Client: Here is the target, an HTH gntR-type domain-containing protein from Actinocatenispora: MEAVPDIEVPKWEQIALDVEKQIRSGAYQPGQRVMSENTIAQAYGVARGTARRAIAGLVEWGMVRVRPRQGVYAAPRESWRKPA

And the starting 83-residue minibinder: EIELEVKDVDSESATVIFKFKNKKGKKITMAAVFKRQEGSNYEFYLLNPLFISEEDLEEFKKAFEKFMKNGSKFKKLMKKLLQ

The predicted pose of the binder on its target:
């Protein structure tokens, strides 16, 4: 009988939460460039697909916006999801 | 020994990747965001070591202390960031 819960947040979500914390703390201001996909992959030691998924999650949460050929930017505060 | 690489530099911040090899030869990376403050100061924001074992983190902390006491690489980094 398996009784031990394994509560494991996916790596992409853990990364996205950490970046969200950086934005909410003011490390990145609205309109400021955040880490690129490649930099996230290097910084957290994960595959590029994991970093790409983290960025997609941040977009879904209203925390960042992607500007084609320019990068990923912290979104206006109006779009941020409510704090947990 | 810690190697560093500066990434995603803009007028307000830079991301610094700190790389080292643990005792077993495995590459470990840590990262920090340096945010420009007034008066040539920086606020330092270390990213959480989400996927690093406690043993590797301890080894990193020891290497990082030596790196910080060695002034040449750190001074060079700070000069770049203060421009």
């Amino acid at each position: 009988m398996e009784a031990v819960p394994d509560i494991e947040v996916p790596k992409w979500e853990q990364i996205a939460l950490d970046v969200e914390k950086q934005i909410r703390s003011g490390a990145y201001q609205p309109g400021q460039r955040v880490m690129s996909e490649n930099t996230i992959a290097q910084a957290y030691g994960v595959a590029r697909g994991t970093a790409r998924r983290a960025i997609a999650g941040l977009v879904e949460w209203g925390m960042v916006r992607v500007r084609p050929r320019q990068g990923v930017y912290a979104a206006p505060r109006e779009s941020w999801r409510k704090p947990a | 020994e810690i190697e560093l690489e500066v990434k995603d530099v803009d007028s307000e911040s830079a991301t610094v990747i700190f790389k080292f090899k643990n005792k077993k030869g495995k590459k470990i990376t840590m990262a920090a965001v340096f945010k420009r403050q007034e008066g040539s100061n920086y606020e330092f924001y270390l990213l959480n070591p989400l996927f690093i074992s406690e043993e590797d983190l301890e080894e990193f902390k020891k290497a990082f202390e030596k790196f910080m006491k060695n002034g040449s690489k750190f001074k060079k980094l700070m000069k770049k960031l203060l421009q």

Where do they meet?

Consultant: The binder's strands lie across target T39 and A43 in a helix, and A27, Q32 and M35 in loops. A binder loop carrying L47, N48, L50 and F51 meets a helical patch around target I15, D18, Q22 and Y44. All structures and outcomes here are computed predictions, not measurements. Each trial modifies the best design so far, the incumbent, and is compared with it.

Client: Binder T29 grazes target Q42 and A43. Should I worry about T29V?

Consultant: Yes, binding is predicted to worsen. Valine grazes the same pair, so the local contacts don't explain the loss.

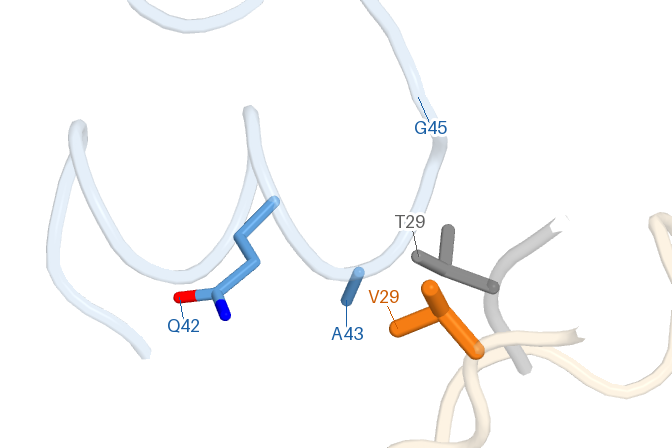
T29V near target Q42, A43 and G45, with the old side chain gray, the new one orange and target residues blue. These views use one predicted model apiece and draw its polar contacts as dashes; the text goes by what most predictions agree on, which may be fewer bonds.

Client: Binder E3 has no lasting target contact. Is the E3S variant a stronger binder?

Consultant: No, it is expected to bind about as well, and the incumbent stays. Serine doesn't engage the target either, which probably explains it.

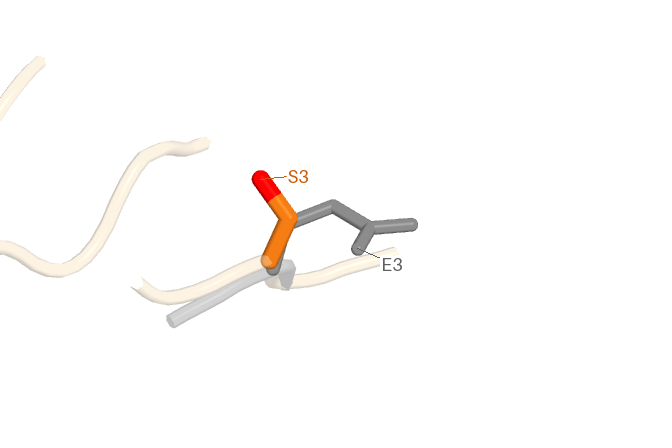
E3S, with no target residue close enough to draw.

Client: Binder K35 hydrogen-bonds to the backbone of target G26. Is K35R worth pursuing?

Consultant: Yes, it is predicted to bind better and becomes the incumbent. Arginine rests against target A27 and Q29 and hydrogen-bonds to Q32, which loses its bond to binder S13. The broad guanidinium group may suit this loop by offering both packing surface and hydrogen-bond donors.

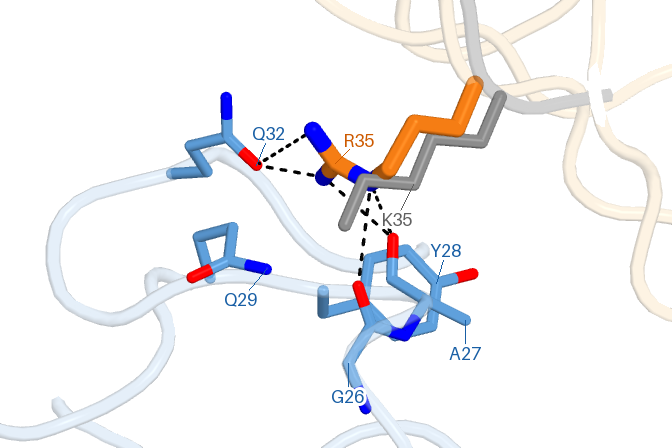
K35R beside target G26, A27, Q29 and Q32.

Client: Binder V33 sits against target A27 and Y28. What would you expect from V33P?

Consultant: Probably weaker binding, by the prediction. Proline keeps only the Y28 contact. Lacking a backbone NH, it may also disturb the binder's third strand.

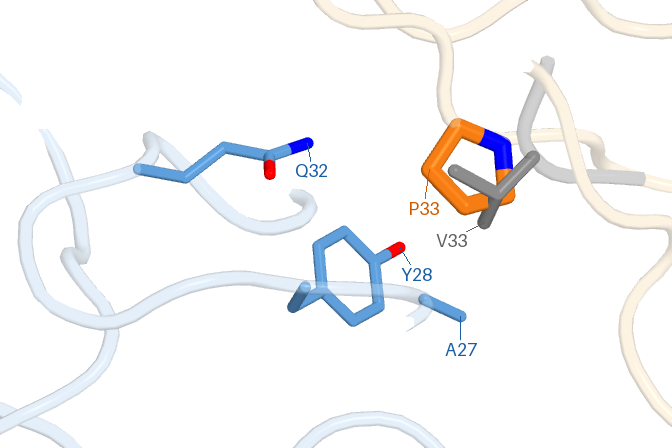
V33P beside target A27, Y28 and Q32.

Client: Binder L47 touches target Q22, M35 and Y44. Does L47P, together with V33H, weaken or strengthen binding?

Consultant: The pair weakens predicted binding. Histidine keeps valine's partners and adds a hydrogen bond to target A27's backbone, while proline retains only target Y44. Losing leucine's reach may hurt, but this trial cannot separate the substitutions.

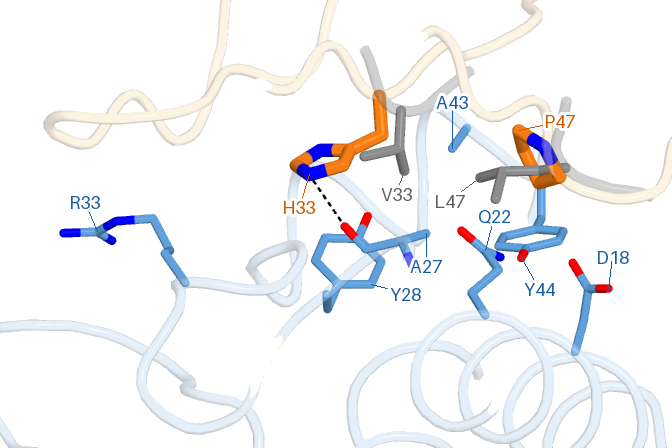
L47P and V33H among target Q22, A27, Y28 and Y44.

Client: Binder A14 makes no steady contact with the target. Could A14V wreck binding?

Consultant: Binding is predicted to worsen. Valine makes no contact either, and the bond from binder K7 to target Q42 disappears. The added bulk may act indirectly, through the binder's sheet.

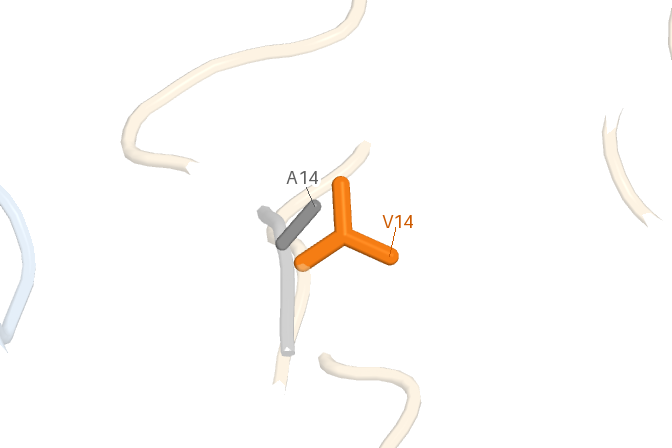
A14V, with no target residue within drawing range.

Client: Binder N48 lies against target D18, hydrogen-bonding through both backbone and side chain. Is N48H a stronger binder?

Consultant: No, it is modelled as weaker. Only the backbone bond survives, suggesting that the ring fits this carboxylate less well than the amide does.

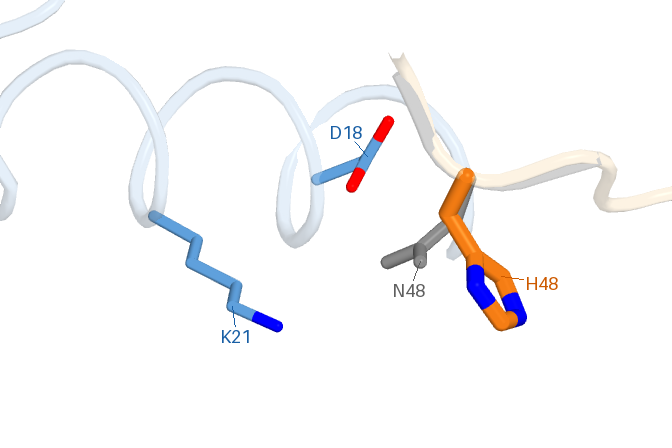
N48H beside target D18 and K21.

Client: Binder L50 nestles against target Q14, I15 and Y44. Is L50S worth pursuing?

Consultant: Yes, predicted binding improves, and it joins K35R in the incumbent. Serine trades that packing for a hydrogen bond to target D18, while binder L47 gains a backbone bond to target Q22 and contact with Y28. A small polar residue may let the loop settle better.

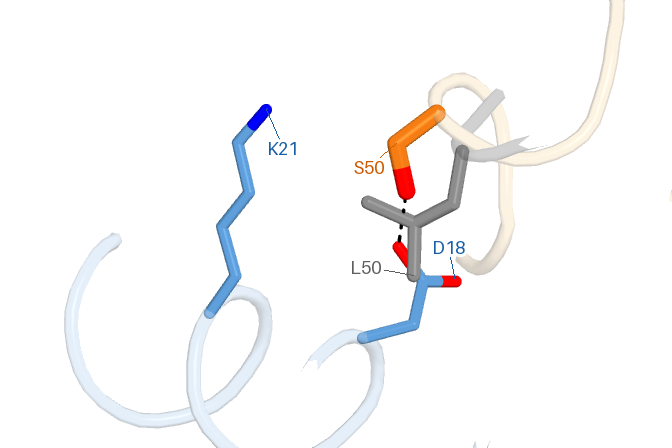
L50S near target D18 and K21, with the old binder laid onto the new pose.

Client: Binder E12 sits in a loop, without a regular target partner. What should E12D do, if anything?

Consultant: It is expected to weaken binding. Aspartate has no partner either. Binder T15 loses touch with target M35 and T39, but the contacts offer no clear cause.

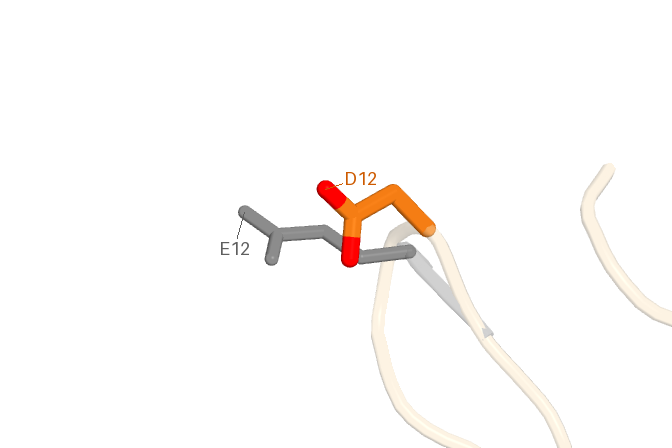
E12D, with no target residue near enough to show.

Client: Binder Y45 touches target A27, and binder S50 bonds to target D18. Do Y45T and S50K together weaken or strengthen binding?

Consultant: They weaken it greatly in the prediction. Threonine still touches A27, but lysine finds no stable contact, despite the nearby acid. It may be too long for serine's place, though either substitution could contribute.

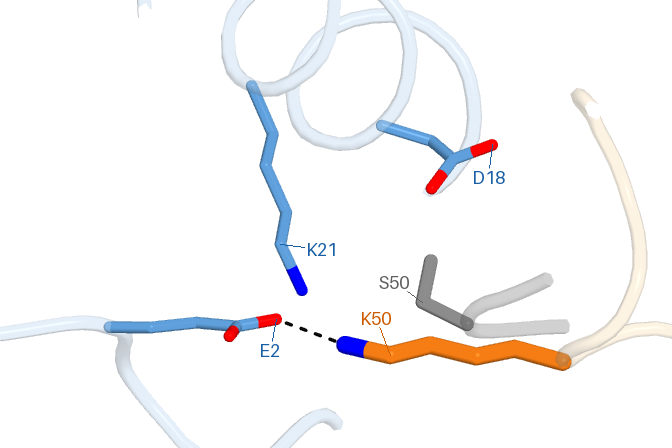
S50K near target E2, D18 and K21.

Client: Binder K7 leans on target T39 and hydrogen-bonds to Q42. Should I worry about K7Q combined with Y45I?

Consultant: Yes, computed binding worsens. Isoleucine keeps tyrosine's contact with target A27. Glutamine touches and bonds to T39, but Q42 loses its bonds to both this position and binder E5. That may matter, although neither substitution is isolated.

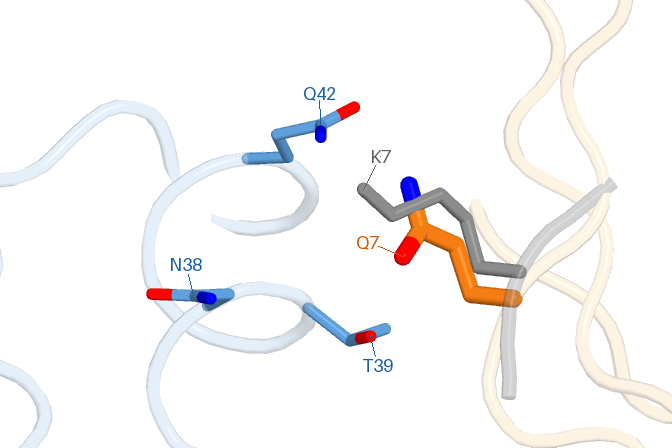
K7Q beside target N38, T39 and Q42.

Client: Binder V33 now only brushes target A27. Does V33H alone make a stronger binder?

Consultant: No, a far weaker one is predicted. Histidine meets target Y28, while binder T15 loses target M35 and T39. Perhaps the larger ring shifts how the sheet sits.

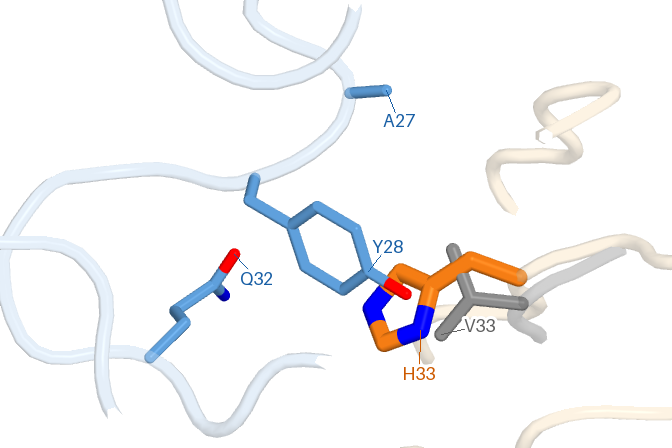
V33H beside target A27, Y28 and Q32.

Client: Binder T29 rests on target A43, and binder P49 has no persistent contact. Is T29I with P49D worth pursuing?

Consultant: Yes, the pair is predicted to bind better, and both enter the incumbent. Isoleucine only skims target Q42 and A43, and aspartate has no steady partner. Binder D8, I17 and V33 gain packing against target S36, Q42 and Y28 respectively, while binder S50 loses its bond to target D18. The benefit may be indirect, and neither substitution can claim it alone. Binder T15 loses its packing here too, so that loss is a poor explanation for earlier setbacks.

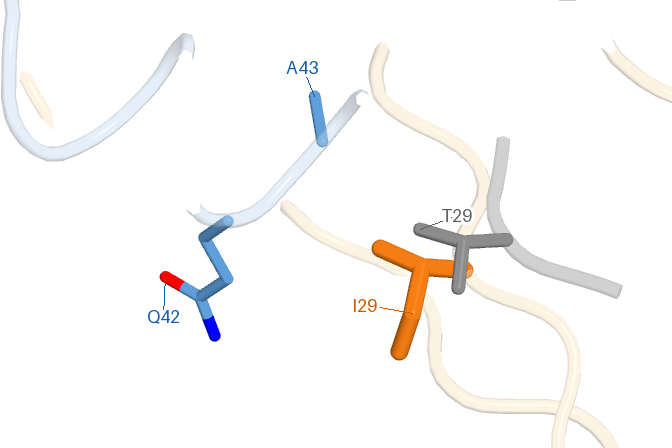
T29I beside target Q42 and A43.

Client: With binder V33 now against target Y28, does V33H weaken or strengthen binding?

Consultant: It weakens modelled binding, even though histidine keeps Y28 and hydrogen-bonds to target Q32. Binder I17 loses target A43. Compact, strand-favoring valine seems to fit better than a polar ring.

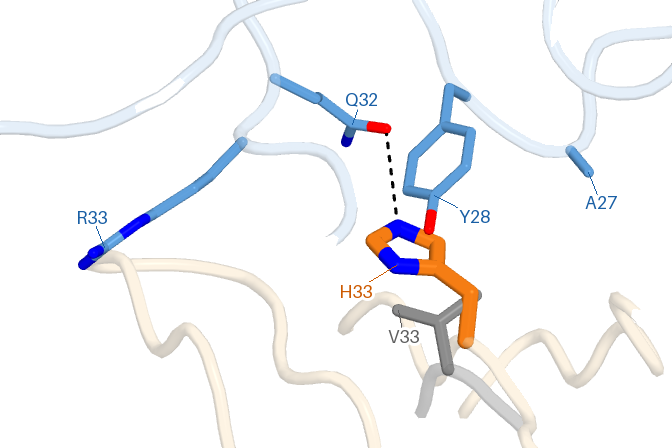
V33H among target A27, Y28, Q32 and R33.

Client: Binder K7 still contacts target T39 and Q42. Should K7A worry me?

Consultant: Yes, binding is predicted to drop. Alanine touches T39, but the Q42 bonds from this position and binder E5 vanish, as in the trial containing K7Q. Lysine's long, charged side chain probably helps organize them.

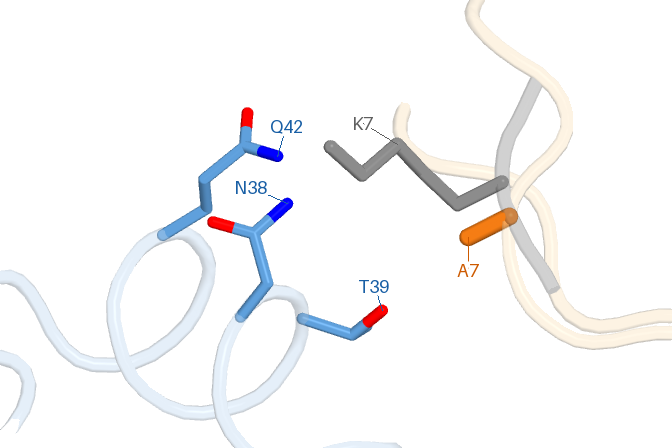
K7A beside target N38, T39 and Q42.

Client: Binder D10 just reaches target R33. Is D10E a stronger binder?

Consultant: No, it is predicted to be much weaker. Glutamate lies against R33, but binder R35 loses packing with target Q32, and binder I17 with target A43. The extra length may displace the sheet, though the size of the loss is hard to explain.

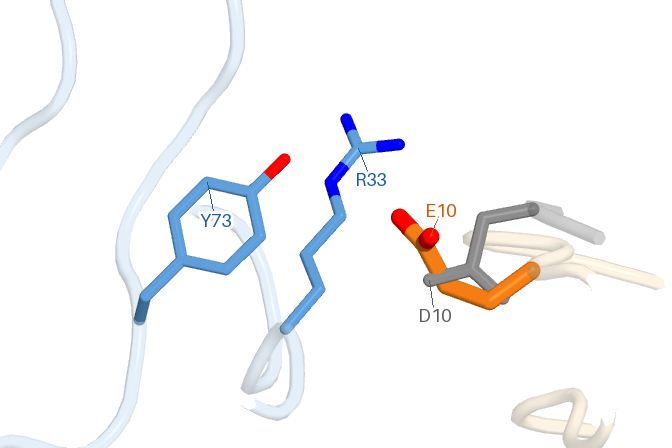
D10E near target R33 and Y73.

Client: Binder Y45 still touches target A27. What would you expect from Y45T alone?

Consultant: I would expect weaker binding. Threonine retains the A27 contact, so the cause is uncertain, but tyrosine's ring may cover it better or support the binder's fold.

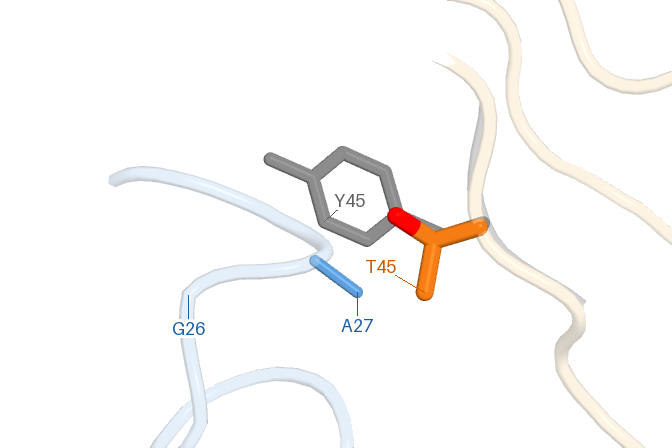
Y45T beside target G26 and A27.

Client: Which design comes out best?

Consultant: The one carrying T29I, K35R, P49D and L50S. It is predicted to bind far better than the start, with a confidently modelled interface: EIELEVKDVDSESATVIFKFKNKKGKKIIMAAVFRRQEGSNYEFYLLNDSFISEEDLEEFKKAFEKFMKNGSKFKKLMKKLLQ

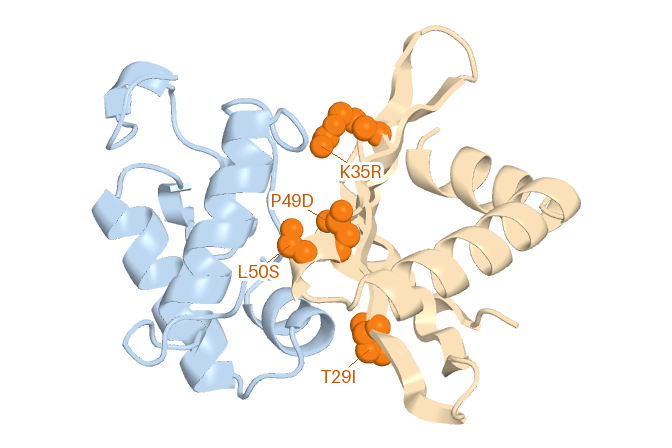
The final complex, with the target pale blue, the binder pale orange and side chains that differ from the start as orange spheres.

Client: So what does this target want from a binder?

Consultant: The predictions favor a polar first strand, with binder E5 and K7 bonding to target Q42, and binder D8 to target S36 and T39. Across the sheet, they favor hydrophobic I17 against target Q42 and A43, compact V33 against target Y28, aromatic Y45 against target A27, and arginine at 35 bonding to target A27 and Q32.

In the binder's loop, L47 covers target Q22, Y28 and M35, while F51 covers target Q14, I15, D18 and Y44. Small polar residues are favored between them: N48 ends up bonding to target A43's backbone, and S50 to target K21.

The predictions disfavor histidine or proline at binder position 33, histidine at 48, alanine at 7, threonine at 45 and glutamate at 10. Even mild substitutions with little or no target contact, such as T29V, A14V and E12D, lower predicted binding, and an added hydrogen bond does not guarantee a gain.